# Minibinder design review: a Prymnesiaceae rhomboid protein

The target was a peptidase S54 rhomboid domain-containing protein from Prymnesiaceae, and the sequence may represent one domain of it.

Target sequence: MATLVLPPQFSKRILYTSFTATASVASAAYNRLPGCAICAIAVLLTSLNYWRRPIFGLRRNLDMAVCACALSYQTWLAAVAADPVPRGVYFAITLGGGGCYALSRYFSQVQGDKNVSSALHCCLHLAGNLGNVLLYDALGANHCGLRRGGG

Starting binder sequence: MPPLTFEELLEKVAQFQIKVLRAAELADEEDEEDEEDEEELEEAEEEIDELLNALFAEIFRRFFLQ

Co-folded model of the target and the binder:
């Protein structure tokens, strides 16, 4: 029997919020952003694959690596292609998600509180996908010419 | 493996999601029932692994080769 990183009640909570990445996939597809769609799909798959059986090892490292790559790609897109206000909103939500992640680690490692830690990890998933949807909508508006002004 | 359209890719992603949810249900039943549910869970997880490998091959193809 493999040793789980978290008890099932906490890991399933995180697993179920991983499904919210479906919203990112749908948003990227609707806005005709194939690079973002593939990134969102990759994140969805690795997150579901890890959290269905969260075991120390390559699955965890793969999920983290894919998330880091996707974040890097989207940070670049936001910096170069998004209008300043949507860019700022995306970065603010992404930093908020990073805060949720850091607090999740703190409560797990320092306080030993897996309930609060897993809830914060769920908040990370929700924040990340909200930021994605808002970014993709802004990028799609530029693509469709819906943006006010010149372009 | 044959190339997929984007709609076919999304369909396989949905299949993966359904299989993950089914495996989660079987894991709960295993905790309360018997060894047949454990075997069924292992078979479901093998299907998940196979589908995941096919999905990642397609993702790699689309991102780097197309």
């Amino acid at each position: 029997m493999a040793t789980l990183v978290l008890p099932p009640q906490f890991s399933k909570r995180i697993l179920y919020t991983s499904f919210t990445a479906t919203a990112s996939v749908a948003s990227a597809a609707y806005n005709r952003l194939p690079g973002c769609a593939i990134c969102a799909i990759a994140v969805l798959l690795t997150s579901l694959n890890y959290w269905r059986r969260p075991i120390f090892g390559l699955r965890r490292n793969l999920d983290m690596a894919v998330c880091a790559c996707a974040l890097s790609y989207q940070t670049w897109l936001a910096a170069v292609a998004a209008d300043p206000v949507p860019r700022g909103v995306y970065f603010a939500i992404t930093l908020g998600g990073g805060g949720c992640y850091a607090l999740s680690r703190y409560f797990s490692q320092v306080q030993g509180d897996k309930n609060v830690s897993s809830a914060l990890h769920c908040c990370l998933h929700l924040a990340g996908n909200l930021g994605n949807v808002l970014l993709y909508d802004a990028l799609g508006a530029n693509h469709c010419g819906l943006r006010r002004g010149g372009g | 493996m044959p190339p997929l359209t984007f709609e076919e890719l999304l369909e396989k992603v949905a299949q993966f999601q359904i299989k993950v949810l089914r495996a989660a249900e079987l894991a709960d039943e295993e905790d309360e029932e018997d060894e047949e549910d454990e075997e069924e869970l292992e078979e479901a997880e093998e299907e998940i692994d196979e589908l995941l490998n096919a999905l990642f091959a397609e993702i790699f193809r689309r991102f780097f080769l197309q």

All structures and binding effects described here were predicted by computation, not measured.

## 1. I48T

Ile48, in the binder's second helix, lay against target Arg52. With threonine in its place, predicted binding was essentially unchanged, and the starting design remained the current lead.

Thr48 still touched Arg52, suggesting that a smaller, more polar branched side chain could serve here. Elsewhere, binder Phe56 gained contact with target Leu45, while binder Arg62 and Phe63 lost contact with target Ile38.

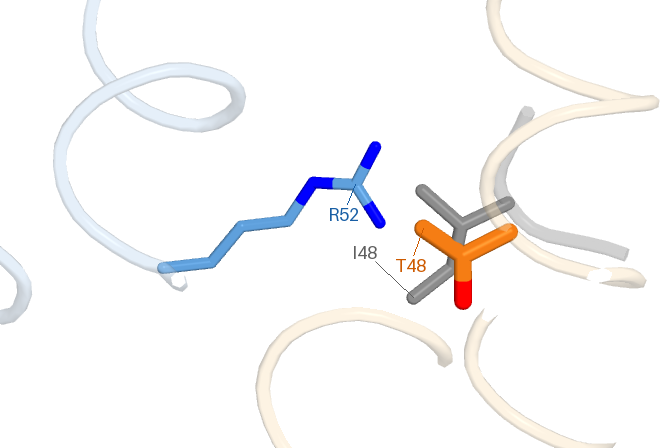
I48T is shown beside target Arg52, with the old side chain in gray, the new one in orange and target residues in blue. Here and below, any dashes link polar atoms that lie close in one sampled model; some don't hold up in repeat predictions, and the text doesn't count them.

## 2. Q17Y

Gln17, in the binder's first helix, rested against target Phe19 and hydrogen-bonded to target Thr22. The tyrosine mutant had lower predicted affinity and was set aside.

Tyr17 kept both interactions and also reached target Leu44 and Leu48, while binder Glu45 gained salt bridges to target Arg52 and Arg59. These contacts did not explain the decline, although a bulky, rigid ring may have been harder to accommodate than a flexible chain.

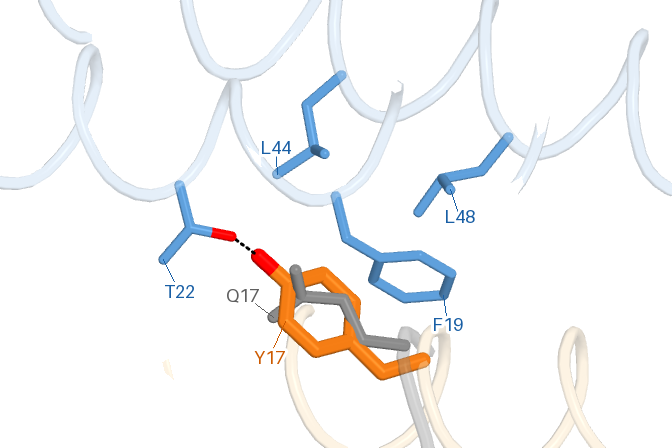
Q17Y is shown with target Phe19, Thr22, Leu44 and Leu48.

## 3. L52F

Binder Leu52, in the second helix, contacted target Leu45 and Asn49. Substituting phenylalanine improved predicted binding, and this mutant became the current lead.

Phe52 retained those neighbors and extended to target Thr46 and Leu62. The broad ring probably covered a largely nonpolar patch that leucine had only partly occupied. Binder Val13 also gained contact with target Leu45, binder Phe16 with target Asn49, and binder Glu45 formed a salt bridge with target Arg52.

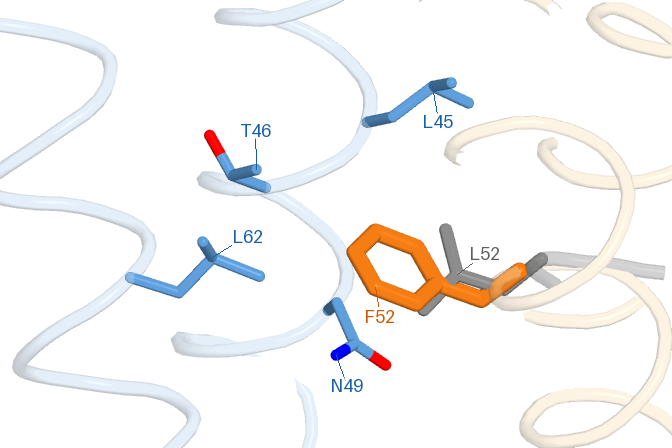
L52F is shown with target Leu45, Thr46, Asn49 and Leu62.

## 4. Q17M/I48E

This mutant replaced binder Gln17, which met target Phe19 and Thr22, and binder Ile48, which leaned on target Arg52. Predicted binding was greatly reduced, so the L52F design stayed in place.

Met17 kept the Phe19 contact without the Thr22 hydrogen bond. Glu48 formed a salt bridge with Arg52, but binder Glu45 lost its own, and binder Phe16 lost contact with target Asn49. Another carboxylate near binder Glu45 and Asp49 may have crowded negative charge around the arginine, though this mutant could not separate the two substitutions.

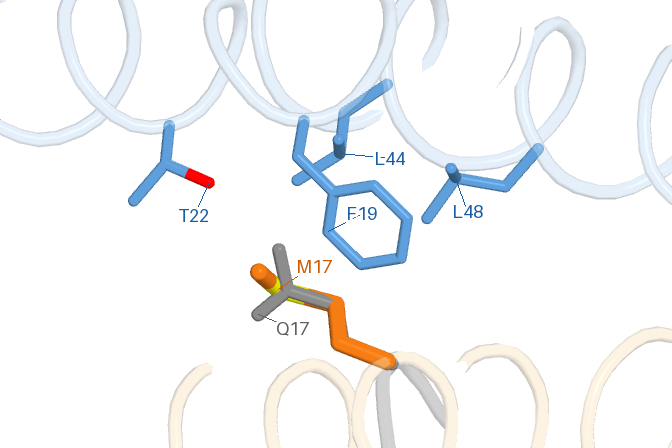
Q17M is shown with target Phe19, Thr22, Leu44 and Leu48.

## 5. F56M

In the current lead, Phe56 of the second helix touched target Thr46, Leu62 and Val66. Methionine was computed to be about neutral and was not adopted.

Met56 held on to Thr46 and exchanged Leu62 and Val66 for target Leu45. A flexible hydrophobic chain could apparently find comparable packing by settling on a different part of the surface.

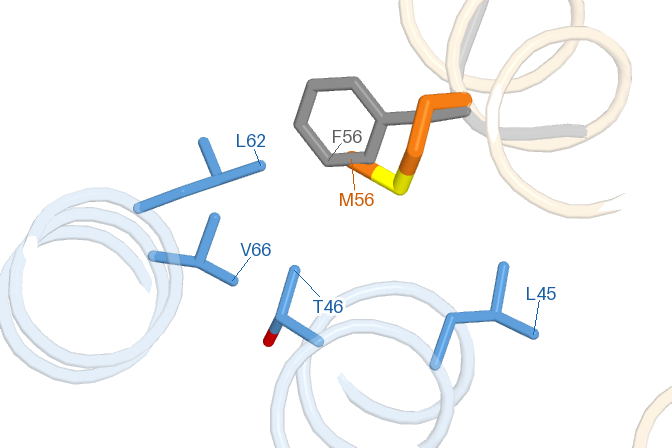
F56M is shown with target Leu45, Thr46, Leu62 and Val66.

## 6. L41D/E45W

Binder Leu41 had no lasting contact with the target, whereas Glu45, in the same helix, formed a salt bridge with target Arg52. The double mutant was inferior by the score, leaving the current lead as it was.

Asp41 likewise stayed clear of the target, and Trp45 lay against target Arg52 and Arg53 with no charge to offer them. The contact of binder Leu21 with target Phe19 and the salt bridge from binder Asp49 to target Arg59 also disappeared. Weaker charge pairing was a plausible cause, but aspartate, a poor helix former, could also have unsettled the binder.

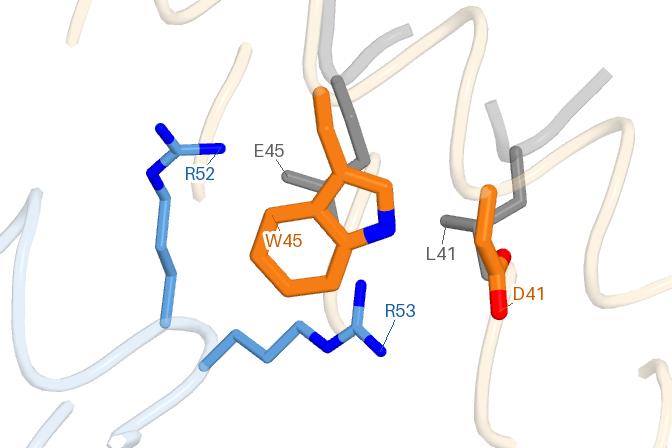
E45W and L41D are shown with target Arg52 and Arg53.

## 7. A27T

Ala27, near the end of the binder's first helix, did not consistently touch the target. Threonine left predicted affinity about level and was not carried forward.

Thr27 hydrogen-bonded to target Lys12, including through the backbone. Such bonds at an exposed edge may have done little more than replace bonds to water.

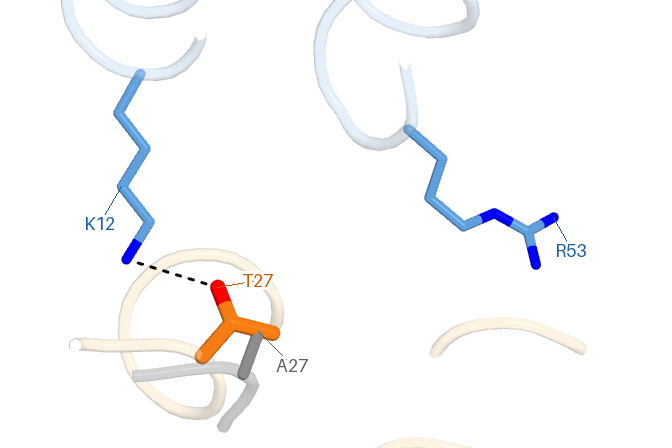
A27T is shown with target Lys12 and Arg53.

## 8. M1P/L55A

Met1, at the binder's N-terminus, had no persistent target partner, while Leu55 in the second helix touched target Leu45. Together the substitutions were computed to be favorable, and the current lead became M1P/L52F/L55A.

Pro1 remained out of contact, and Ala55 still reached Leu45. Binder Val13 lost its contact with that leucine, and binder Asp49 its salt bridge to target Arg59, so the contacts offered no clear explanation. A smaller residue one turn from binder Phe52 may have eased the fit, but neither substitution was tested alone.

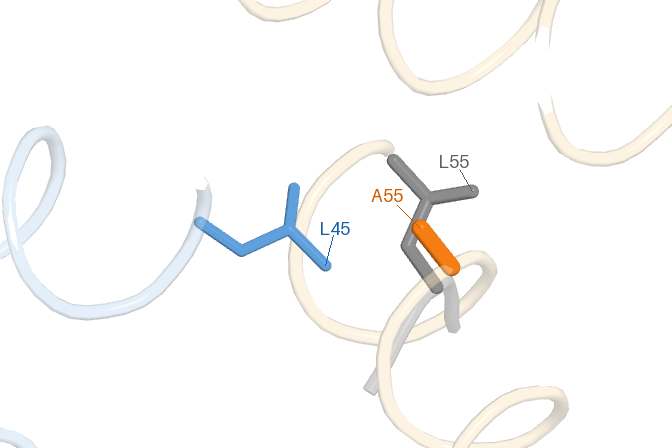
L55A is shown beside target Leu45.

## 9. A24D/R62Y

Ala24, in the binder's first helix, only grazed target Lys12, Leu15 and Tyr16. Arg62, late in the second helix, lay against target Ile38. Predicted affinity was much lower with both replaced, and the mutant was dropped.

Asp24 made a salt bridge with Lys12 and a hydrogen bond with Tyr16, while Tyr62 kept the Ile38 contact. Binder Leu21 lost contact with target Tyr16, and binder Val13 regained target Leu45. These shifts neither accounted for so large a decline nor showed which substitution caused it.

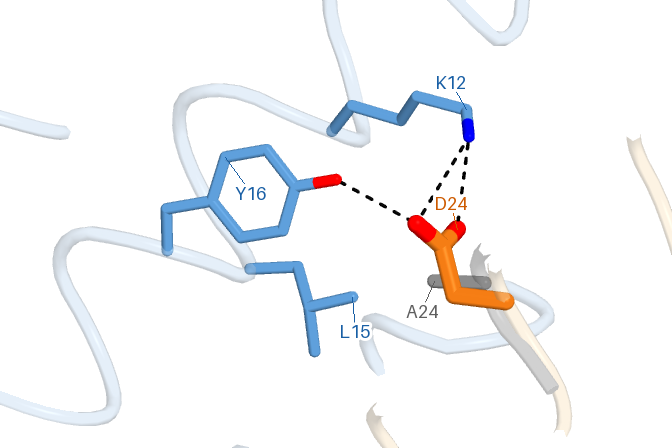
A24D is shown with target Lys12, Leu15 and Tyr16.

## 10. F56M

Methionine was tried again at binder position 56, where phenylalanine now touched target Thr46 and Val66. Predicted binding was again largely unchanged, so Phe56 stayed.

Met56 contacted target Leu45 and Thr46 as before, and binder Val13 also met Leu45. The same result in both backgrounds suggested that this site did not require an aromatic ring.

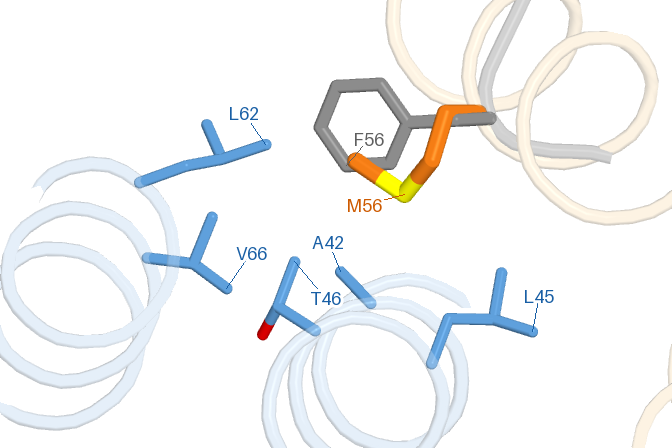
F56M is shown with target Ala42, Leu45, Thr46, Leu62 and Val66.

## 11. Q15E/E33D

Neither Gln15, in the binder's first helix, nor Glu33, in the connecting loop, engaged the target consistently. The mutant was on a par with the current lead by the score and was not kept.

Glu15 and Asp33 found no target partners either. These modest polar changes probably lay too far from the interface to matter.

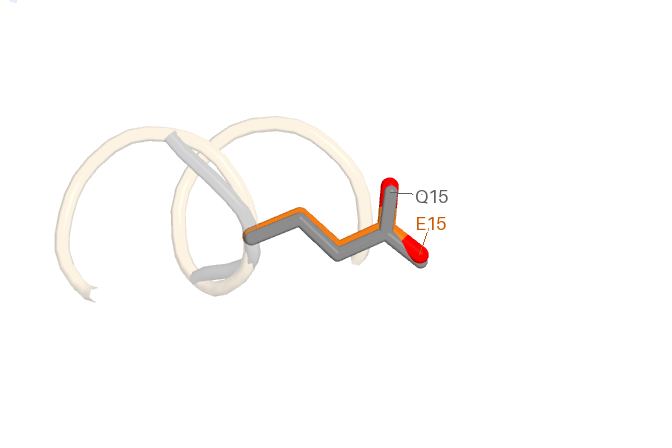
Q15E is shown, with no target residue close enough to be drawn.

## 12. A24D

This time binder Ala24, with its faint contacts to target Lys12, Leu15 and Tyr16, was replaced alone. The substitution was computed to be roughly neutral, and the current lead stood.

Asp24 formed a salt bridge with Lys12 and both touched and hydrogen-bonded to Tyr16. However, binder Val20 lost contact with target Leu15 and binder Leu21 with target Tyr16, so the polar gains may have been offset by lost packing. The result pointed to R62Y, alone or in combination with A24D, as the source of the large decline in mutant 9.

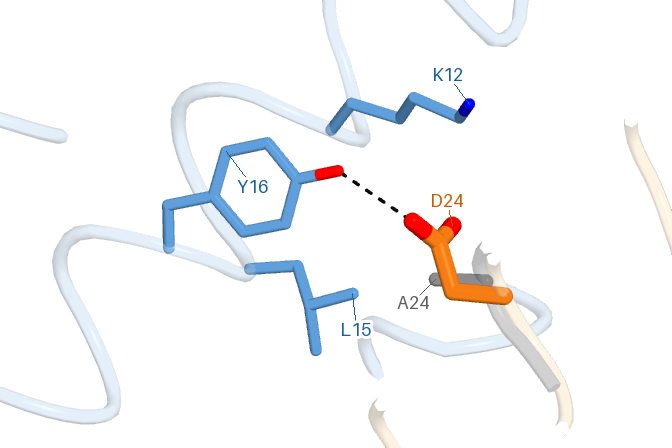
A24D is shown with target Lys12, Leu15 and Tyr16.

## 13. Q17M/E30L

Binder Gln17 contacted target Phe19 and Thr22, while Glu30 sat in the binder's loop without a regular target partner. The pair left predicted binding about the same and was not adopted.

Met17 touched only Phe19, and Leu30 stayed off the target. Binder Leu9 lost contact with target Ile41, while the contacts from binder Val13 to target Leu45 and from binder Asp49 to target Arg59 returned. The Thr22 hydrogen bond thus appeared dispensable. That made I48E the likelier cause in mutant 4, although the background had since changed.

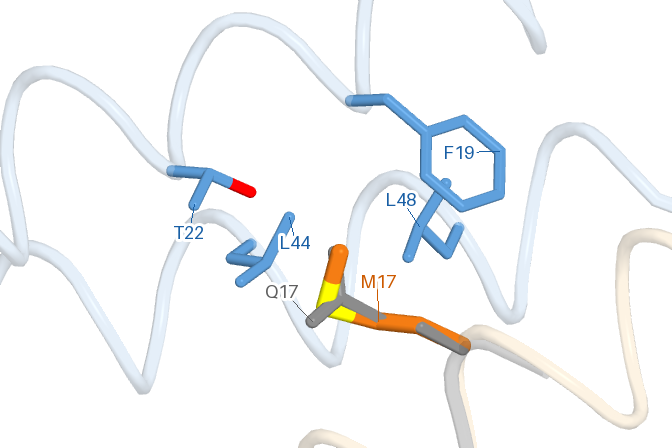
Q17M is shown with target Phe19, Thr22, Leu44 and Leu48.

## 14. Q17M/A24D

Both substitutions fell in the binder's first helix, where Gln17 met target Phe19 and Thr22, and Ala24 brushed target Lys12, Leu15 and Tyr16. Predicted affinity was neither clearly higher nor lower, so the current lead was retained.

Met17 now reached target Leu44 and Leu48 as well as Phe19. Asp24 repeated its interactions with Lys12 and Tyr16, and binder Val20 and Leu21 again lost Leu15 and Tyr16, respectively. This region seemed to accept alternative contacts without rewarding them.

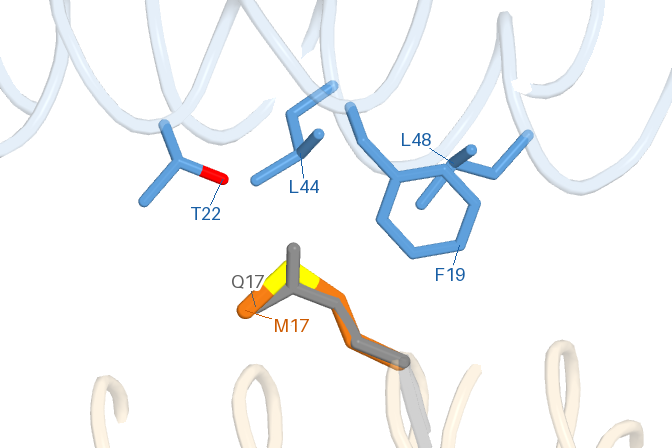
Q17M is shown with target Phe19, Thr22, Leu44 and Leu48.

## 15. L9Y/I59L

Binder Leu9 and Ile59, on separate helices, both touched target Ile41, and Ile59 also met target Ile38. The substitutions were computed to be strongly unfavorable and were discarded.

Tyr9 still contacted Ile41, and Leu59 added target Ala42 to its neighbors. Binder Arg62 lost contact with Ile38, while binder Asp49 regained its salt bridge to target Arg59. A larger ring or altered branching may have spoiled the close fit around Ile41, but the effect could not be assigned to either substitution.

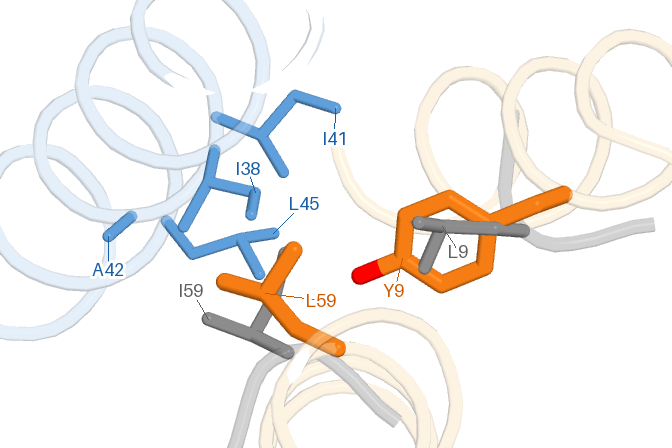
I59L and L9Y are shown with target Ile38, Ile41, Ala42 and Leu45.

## 16. I48G/A55Q

In the binder's second helix, Ile48 rested against target Arg52 and Ala55 against target Leu45. This mutant was far inferior by the score and did not replace the current lead.

Its position on the target could not be predicted reliably, so no new contacts could be assigned. Glycine may have weakened the helix and removed support for Arg52, while glutamine would have put a longer, polar chain beside a hydrophobic residue. Either or both could have been responsible.

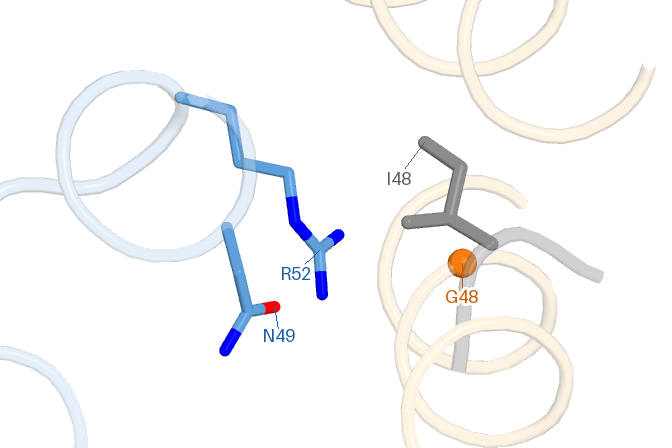
I48G is shown with target Asn49 and Arg52.

## The final design and what the target favors

The best design was M1P/L52F/L55A, from mutant 8. Its predicted binding was greatly improved over the start, and its interface was modelled with confidence.

Final binder sequence: PPPLTFEELLEKVAQFQIKVLRAAELADEEDEEDEEDEEELEEAEEEIDELFNAAFAEIFRRFFLQ

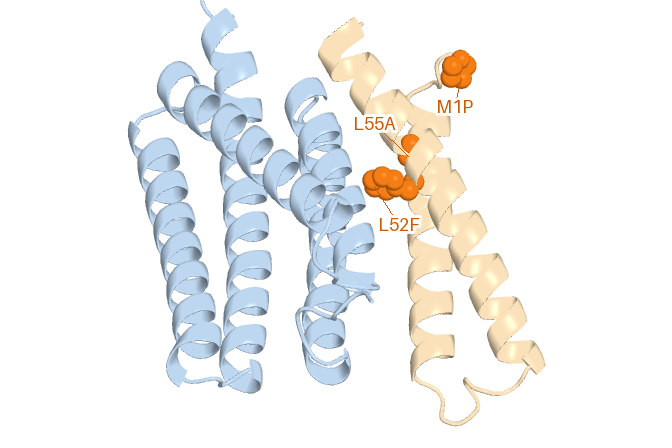
The whole final complex is shown with the target in pale blue, the binder in pale orange and side chains that differ from the start as orange spheres.

The predictions favored a hydrophobic face spanning both binder helices. Binder Phe6, Leu9 and Ile59 surrounded target Ile41, while Phe16, Phe52 and Ala55 covered target Leu45. Binder Val20 and Leu21 met the patch formed by target Leu15, Tyr16 and Phe19. Phenylalanine at binder position 52 was the only substitution shown to help on its own, and alanine at 55 was favored in company with Pro1. Position 56 accepted phenylalanine or methionine, 48 isoleucine or threonine, and 17 glutamine or methionine.

Around this face, the predicted interface paired acidic with basic residues: binder Asp28 with target Lys12, and binder Glu45 and Asp49 with target Arg52. Further polar bonds from binder positions 24 and 27 brought no predicted gain.

The predictions argued against tyrosine at binder position 17 and, less directly, against tyrosine at 62 and glutamate at 48. They also disfavored L41D/E45W, L9Y/I59L and I48G/A55Q, though only as pairs. Overall, they favored well-fitted nonpolar side chains with the existing salt bridges preserved, and added contacts alone were a poor guide to predicted affinity.